Nanobody substitutions on a helical face of hemerythrin

The target is hemerythrin from the marine worm Chaetopterus variopedatus, an oxygen-binding protein that uses a pair of iron atoms. The site is mostly helical and chemically mixed. Nonpolar surface from A90, V91, I104 and W107 lies among polar or charged residues such as N87, S94, D99, K103, E114 and K122. A binder must cover the first group without leaving the second unsatisfied.

All structures and outcomes here were computed, not measured, so a real nanobody might behave differently.

Target sequence: MSMTPVNNTYGVPEPFIWNDSFAVFYENLDNEHKQLFQAVFALANENSEGSIKNLLDVTVNHFNDEEGMMVKNNYASYKDHKKMHDNFVAVLKSLKTSDVNEKILNWAKDWLVEHIKTTDFKYKGLLG

Starting nanobody sequence: QVQLQESGGGLVQAGGSLRLSCAASGSTSGISDYGWYRQAPGKQREFVAISFRGGGLSAGSVKGRFTISRDNAKNTVYLQMNSLEPEDTAVYYCNVDRRGELYWGQGTQVTVSA

Structure prediction before any mutation:
Amino acid sequence: MSMTPVNNTYGVPEPFIWNDSFAVFYENLDNEHKQLFQAVFALANENSEGSIKNLLDVTVNHFNDEEGMMVKNNYASYKDHKKMHDNFVAVLKSLKTSDVNEKILNWAKDWLVEHIKTTDFKYKGLLG
Amino acid sequence: QVQLQESGGGLVQAGGSLRLSCAASGSTSGISDYGWYRQAPGKQREFVAISFRGGGLSAGSVKGRFTISRDNAKNTVYLQMNSLEPEDTAVYYCNVDRRGELYWGQGTQVTVSA
């Protein structure tokens, strides 16, 4: 009973660590996804302003890189994809250490897993 | 497909209160998050609040004045807006995240007079 799916189709790995089932097959993006998993894992183990800032920075960097590849390759769903990124970033920017608990952490994990496996997987083979 | 209907906007004097509602209909199973955003004239749309399973978060600019809540039985999210200021004047939009897709309402106008 250590795992209960929380708001997504694929289940959340425990511990929260990237594995090959998340691969999108662009080395830079897969490495950035690994960094995202690591940043969430770190925040889960130490709730600090530094951990929140690191998660935000890694997220923004990854989304900028991913969106840049979409623009360069004229990815048809770029605008809808970016709206999802902007929504997630807006929530992270509002986060303070007093807001961090198991429920917000599970939300972030669920979002990342669902986003990668449903939304990001759609661009496989289409970003050059 | 999810349809969203906002209500509860209007004209209110500074210091007053409003309660916005947003009812979701259609394929509502699988909704994970409800959110509120606002857009003032000439400004970019900004985050106001999110309700996720078991919790929520309000933006720093409205923290302590605005409270998000949801009624899962009615597929409805609320935004309780207290101590309104003229700077809160905007069109308020709800959205839902359903299985990784975002759906947006048409918005409801809130106008706060001095």

Numbering runs sequentially along each chain, not by an antibody scheme. In the starting model, the binder's F47, I50 and F52 covered nonpolar surface around A90, V91, I104 and W107. Its D33 hydrogen-bonded to W107, Y37 and N95 to N87, and K63 formed a salt bridge with D99. Each candidate below is compared with the parent sequence, meaning the best design at that point.

1. The first candidate combined L57→I in CDR2 with G100→V in CDR3. L57 packed against target S94 and D99, while G100 lightly touched M84, E114 and T119. The pair was computed to be strongly unfavorable, and the parent sequence stayed as it was. No reliable pose emerged, so any new contacts are unknown. One possible reason is that valine put a nonpolar side chain beside the polar E114 and T119.

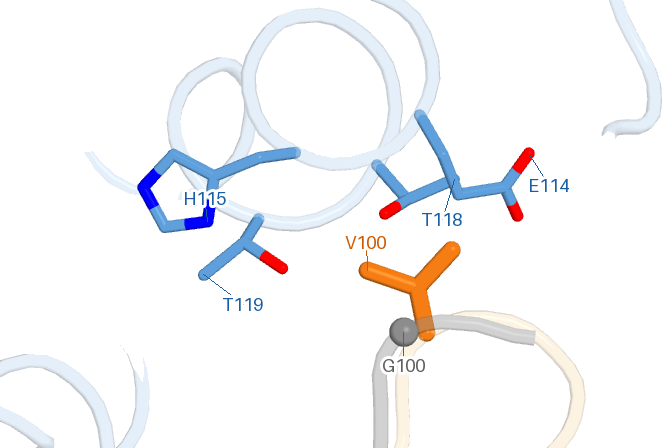
G100→V near target E114, H115, T118 and T119, with the old side chain gray, the new one orange and the target blue, laid onto the earlier pose. Only one of the repeated predictions is pictured each time, with dashes for its possible hydrogen bonds; the text counts only contacts that most of the models share.

2. Next came S32→M in CDR1 with R53→I in CDR2. S32 made slight contact with target N7, and R53 packed on the same residue. The pair was predicted to be neutral, so the parent sequence was kept. M32 now packed on D110 and E114, and I53 on V6. The binder also shifted, and N95 lost its hydrogen bond to N87 while L102 lost its packing there. The new nonpolar contacts may have offset those losses.

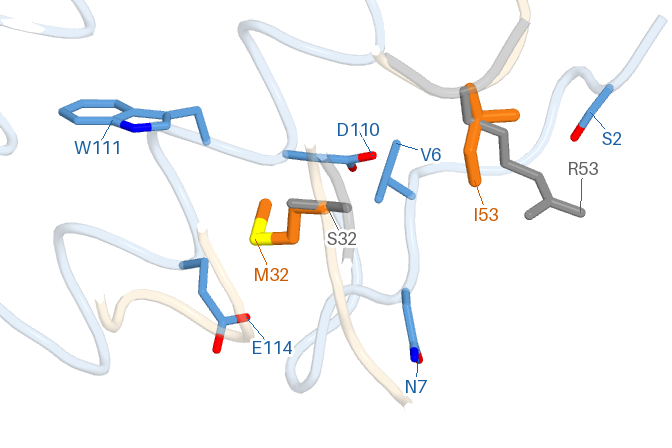
S32→M and R53→I, with target S2, V6, N7, D110, W111 and E114.

3. This candidate joined D33→L in CDR1 to G100→R in CDR3. D33 hydrogen-bonded to target W107, and G100 lightly touched M84, E114 and T119. Binding was predicted to weaken greatly, and the parent sequence did not change. The model gave no dependable placement. Leucine's side chain cannot hydrogen-bond, so the link to W107 was probably lost, though the long, charged arginine may have contributed too.

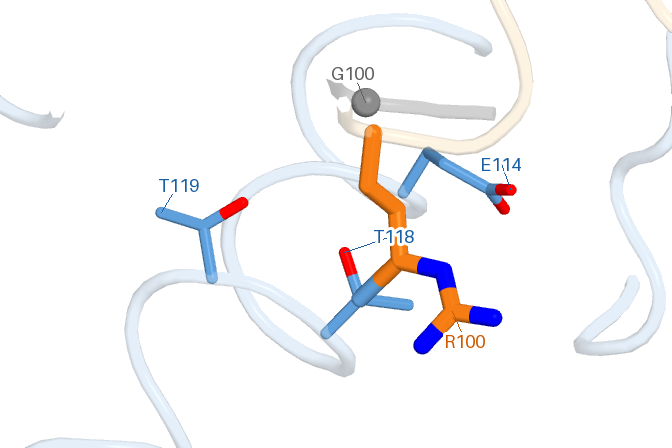
G100→R, with target E114, T118 and T119.

4. Two CDR2 positions changed together: L57→A and A59→L. L57 packed on target S94 and D99, and A59 grazed S94. The modelled interaction got much weaker, leaving the parent sequence in place. Again there was no trustworthy pose to read. Alanine offers much less surface for packing than leucine, which may explain part of the drop, but the bulkier L59 cannot be excluded.

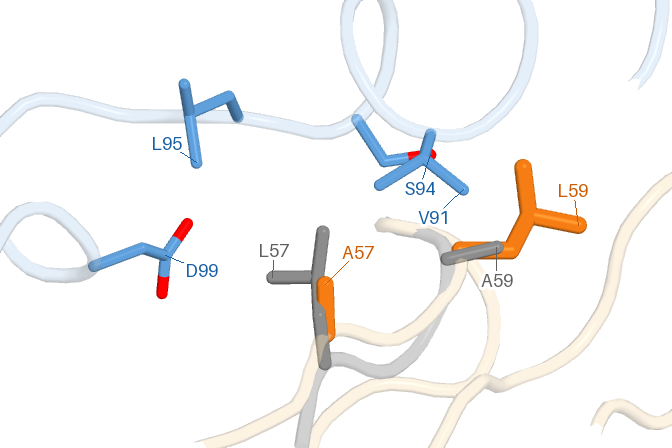
L57→A and A59→L, with target V91, S94, L95 and D99, laid onto the earlier pose.

5. Here F52→S in CDR2 was paired with D97→W in CDR3. F52 packed on target K103, I104 and W107, while D97 lightly touched W111. The pair was expected to reduce affinity sharply, so it was not carried forward. Its interface could not be resolved with confidence. Serine is small and polar, and probably could not replace the aromatic surface that covered I104 and W107.

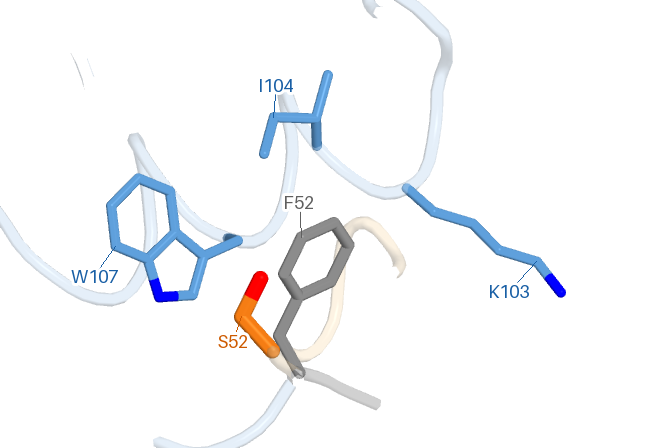
F52→S, with target K103, I104 and W107, laid onto the earlier pose.

6. Three substitutions came together: T28→I in CDR1, L57→H in CDR2 and G100→S in CDR3. T28 had no lasting target contact, L57 packed on S94 and D99, and G100 lightly touched M84, E114 and T119. The set was predicted to strengthen binding greatly, and all three became part of the parent sequence. H57 hydrogen-bonded to S94 and packed on S94, L95, D99 and I104. S100 packed on E114 and T118 and hydrogen-bonded to T119 through both side chain and backbone. N95 lost its hydrogen bond to N87. Small or polar groups probably suited these polar neighbors, but the three effects were not separated.

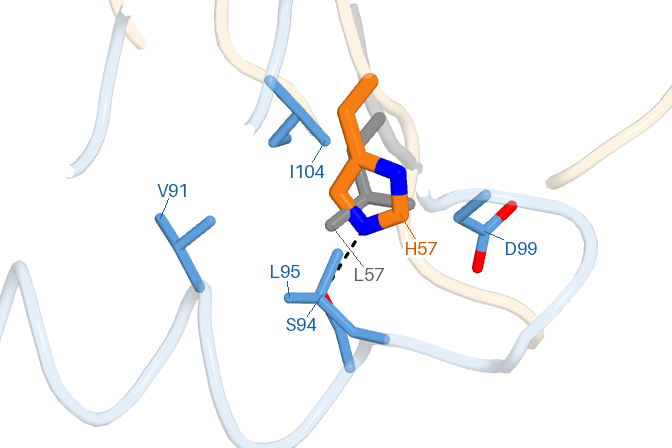
L57→H, with target V91, S94, L95, D99 and I104.

7. From the new parent sequence, this candidate took D33→T in CDR1, I50→G in CDR2 and N95→K in CDR3. D33 hydrogen-bonded to target W107, I50 packed on V91 and W107, and N95 now only brushed N87. The set was computed to be highly unfavorable and was dropped. No firm pose came back. Glycine has no side chain to cover V91 and W107, a likely contributor among three changes.

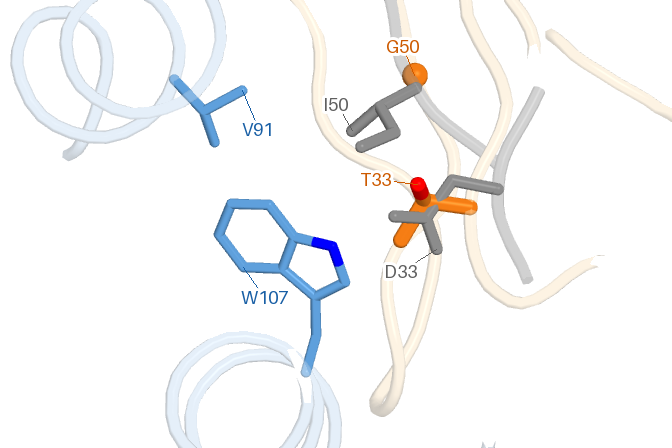
D33→T and I50→G, with target V91 and W107, laid onto the earlier pose.

8. Next were S32→T in CDR1, H57→L in CDR2 and D97→Y in CDR3. S32 slightly touched target N7, H57 hydrogen-bonded to S94 and packed on S94, L95, D99 and I104, and D97 lightly touched W111. The combination was predicted to be deleterious, though not drastically, and the parent sequence held. L57 packed on V91, S94 and D99, and Y97 on M84 and W111, but T32 found no lasting contact. The binder shifted, with R53 losing N7 and S100 losing its backbone hydrogen bond to T119. Leucine could not keep H57's hydrogen bond, which may have mattered.

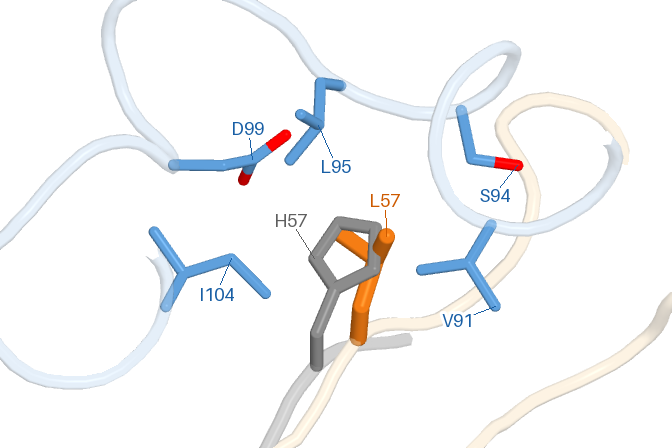
H57→L, with target V91, S94, L95, D99 and I104.

9. This candidate carried S32→T in CDR1 and D97→L in CDR3. As before, S32 lightly touched target N7 and D97 lightly touched W111. The modelled interaction got stronger by a clear margin, so both substitutions joined the parent sequence. T32 packed on N7, while L97 still only skimmed W111. Y37 gained packing on A90 and N95 regained its hydrogen bond to N87, although H57 lost I104. Replacing the charged aspartate with a nonpolar leucine may suit the surroundings of W111, but the pair does not show which change helped.

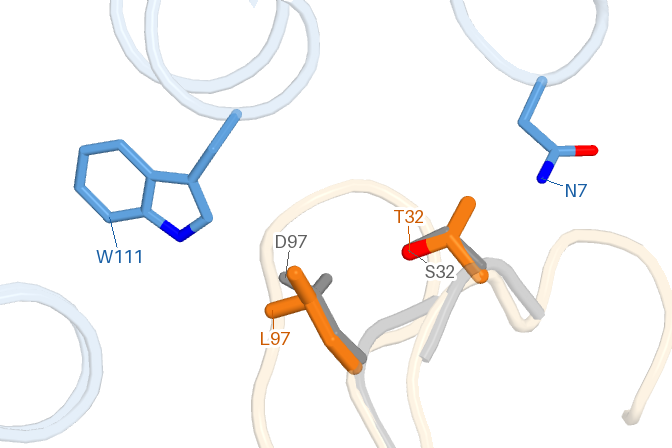
S32→T and D97→L, with target N7 and W111.

10. A59→I in CDR2 was tried with E101→Y in CDR3. A59 grazed target S94, and E101 packed on M84 and formed a salt bridge with K122. Affinity was expected to fall substantially, and the parent sequence stood. The pose was too uncertain to interpret. Tyrosine lacks glutamate's negative charge and so could not keep the salt bridge, a plausible part of the loss.

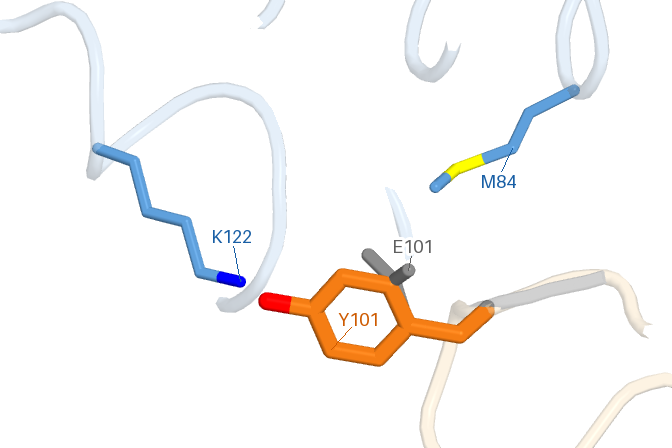
E101→Y, with target M84 and K122, laid onto the earlier pose.

11. Three neighboring CDR2 changes followed: I50→W, G54→Q and G55→L. I50 packed on target V91 and W107, the backbone of G54 hydrogen-bonded to K103, and G55 lightly touched K103. Together they were predicted to be severely deleterious, and none was retained. The model did not settle on a pose. All three side chains are larger than those they replaced, so crowding is a reasonable guess.

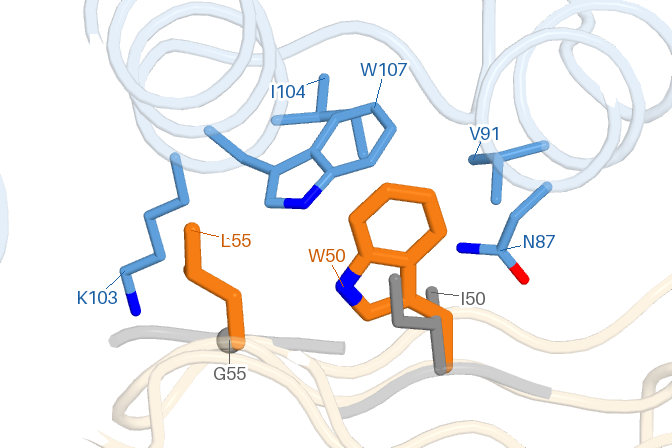
I50→W and G55→L, with target N87, V91, K103, I104 and W107, laid onto the earlier pose.

12. This candidate paired S58→E in CDR2 with E101→D in CDR3. S58 had no lasting target contact, while E101 packed on M84 and formed a salt bridge with K122. The pair was computed to be favorable, a plain gain, and both entered the parent sequence. E58 still made no lasting contact, and D101 only lightly touched M84, without the salt bridge. F47 gained packing on A90, while H57 lost packing on S94 and L102 lost M84. These contacts do not explain the improvement.

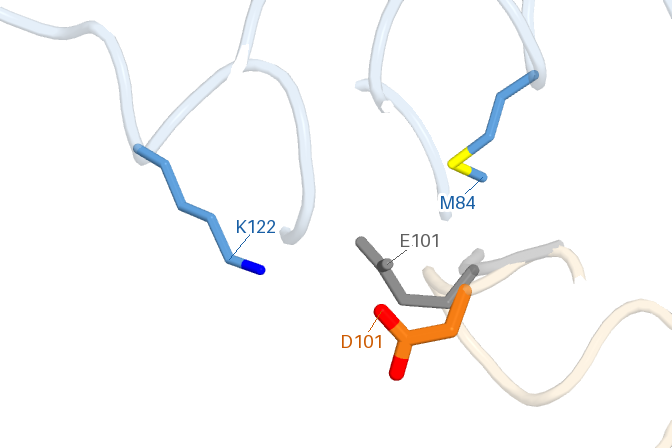
E101→D, with target M84 and K122.

13. Adjacent CDR1 positions changed here: T32→I and D33→M. T32 packed on target N7, and D33 hydrogen-bonded to W107. Binding was predicted to weaken greatly, so the parent sequence was unchanged. No clear binding mode was found. Both replacements are nonpolar, and methionine is a poor substitute for aspartate's hydrogen bond to W107.

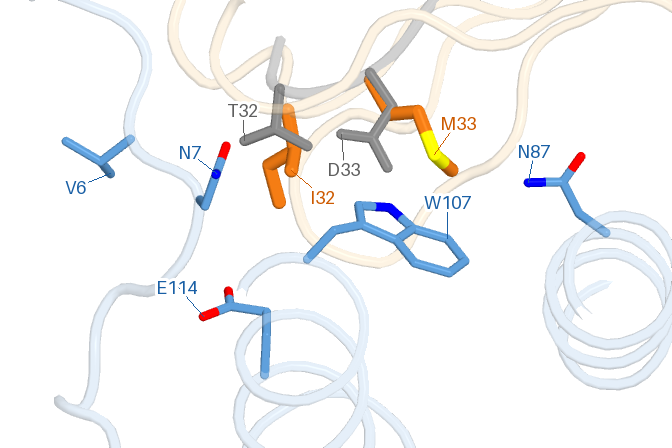
T32→I and D33→M, with target V6, N7, N87, W107 and E114, laid onto the earlier pose.

14. S29→I in CDR1 was joined by S100→F in CDR3. S29 had no lasting target contact, and S100 lightly touched M84, T118, T119 and K122. The result was expected to reduce affinity severely, and the parent sequence remained. I29 still touched nothing steadily, yet F100 packed on M84 and E114, and H57 regained packing on S94. The added contacts do not account for the loss, though a large aromatic group may fit poorly here.

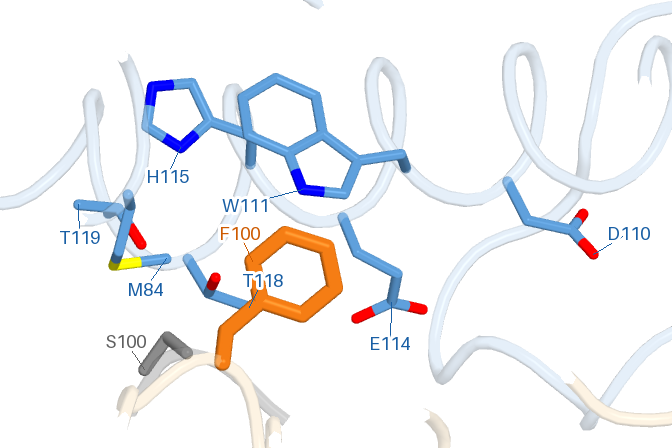
S100→F, with target M84, D110, W111, E114, H115, T118 and T119.

15. This set was S29→A in CDR1, A59→I in CDR2 and S100→I in CDR3. S29 had no lasting contact, A59 grazed target S94, and S100 lightly touched M84, T118, T119 and K122. It was computed to be strongly unfavorable and was set aside. The predicted complex was not well defined. Isoleucine at 100 replaced a small polar group with a bulky nonpolar one near T118, T119 and K122, a possible cause.

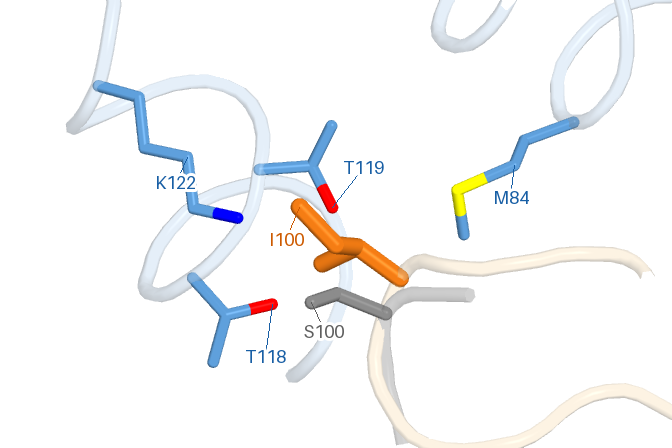
S100→I, with target M84, T118, T119 and K122, laid onto the earlier pose.

16. Two CDR3 positions changed: N95→L and R99→T. N95 hydrogen-bonded to target N87, and R99 lightly touched T9, M84 and E114. The modelled interaction became far weaker, and the parent sequence was kept. The new arrangement could not be modelled reliably. Leucine's side chain cannot hydrogen-bond to N87, which probably hurt, although R99→T also removed a positive charge near E114.

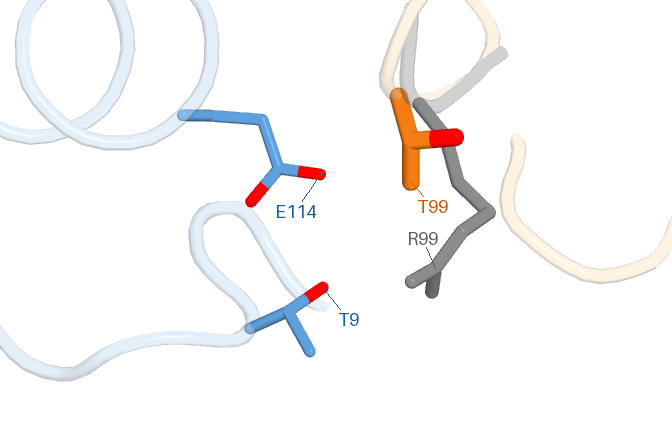
R99→T, with target T9 and E114, laid onto the earlier pose.

17. The next candidate combined H57→L in CDR2 with R99→L and S100→G in CDR3. H57 hydrogen-bonded to target S94 and packed on L95 and D99. R99 lightly touched T9, M84 and E114, and S100 lightly touched M84, T118, T119 and K122. The trio was predicted to be highly deleterious, so the parent sequence persisted. L57 packed only on D99, L99 had no lasting contact, and G100 kept light contact with M84, T118 and T119. The binder shifted and Y37 lost A90. Loss of polar side chains at all three positions is a likely common thread.

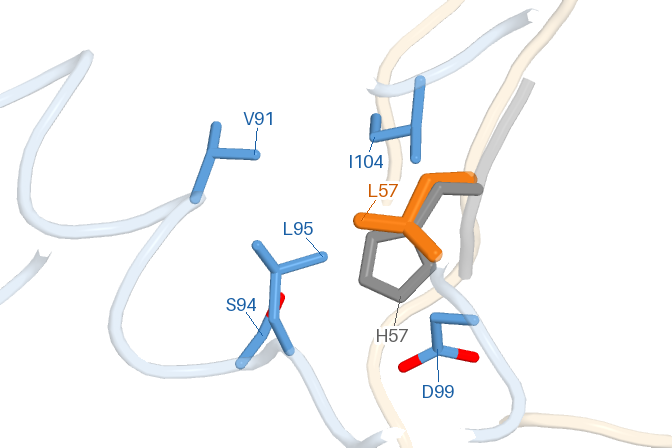
H57→L, with target V91, S94, L95, D99 and I104.

18. Finally, T32→N in CDR1 was combined with N95→Y in CDR3. T32 packed on target N7, and N95 hydrogen-bonded to N87. Affinity was expected to drop heavily, and neither substitution was adopted. N32 still packed on N7, and Y95 both hydrogen-bonded to and packed on N87. H57 gained packing on S94, but L102 lost N87. The contacts leave the size of the drop unexplained, though tyrosine's bulk may have disturbed its surroundings.

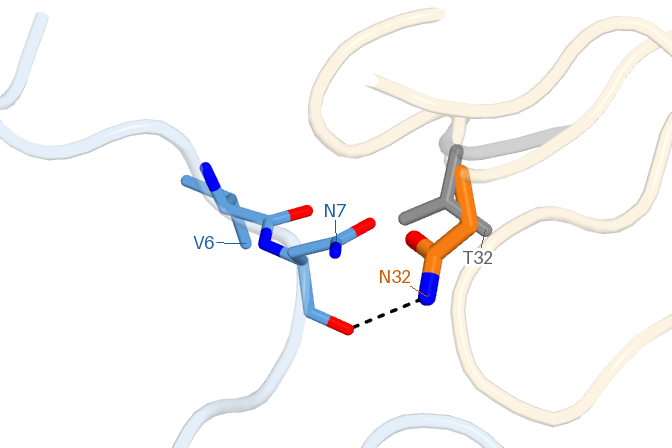
T32→N, with target V6 and N7.

The best design was therefore the parent sequence set by the twelfth candidate, predicted to bind far more strongly than the start. It carries T28→I/S32→T/L57→H/S58→E/D97→L/G100→S/E101→D.

Final nanobody sequence: QVQLQESGGGLVQAGGSLRLSCAASGSISGITDYGWYRQAPGKQREFVAISFRGGGHEAGSVKGRFTISRDNAKNTVYLQMNSLEPEDTAVYYCNVLRRSDLYWGQGTQVTVSA

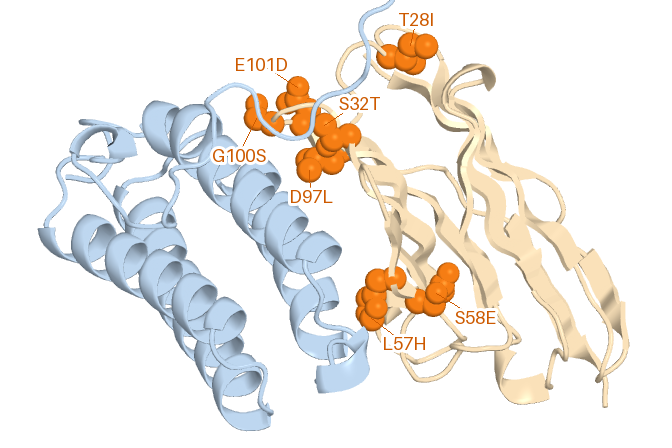
The whole final complex, target pale blue and binder pale orange, with the side chains that differ from the start as orange spheres.

What this target wants, as far as the predictions go, is a nonpolar center with well-placed polar groups around it. F47, I50 and F52 cover the A90, V91, I104 and W107 surface, and the candidates that altered I50 or F52 all fell sharply. D33 and N95 are best left alone: they hydrogen-bond to W107 and N87, and no replacement tried at either was favored. Y37 and K63, which contact N87 and D99, were never varied.

At 57, the predictions favor histidine, which can hydrogen-bond to S94 and still pack nearby. At 100, they favor small, polar serine; valine, arginine, phenylalanine and isoleucine all appeared in losing candidates. Threonine at 32 and leucine at 97 did well together, whereas tryptophan or tyrosine at 97 did not. Aspartate at 101 was favored for reasons the contacts leave open. Larger side chains at 59 are best avoided. Because every candidate changed several positions at once, these single-residue preferences remain inferences.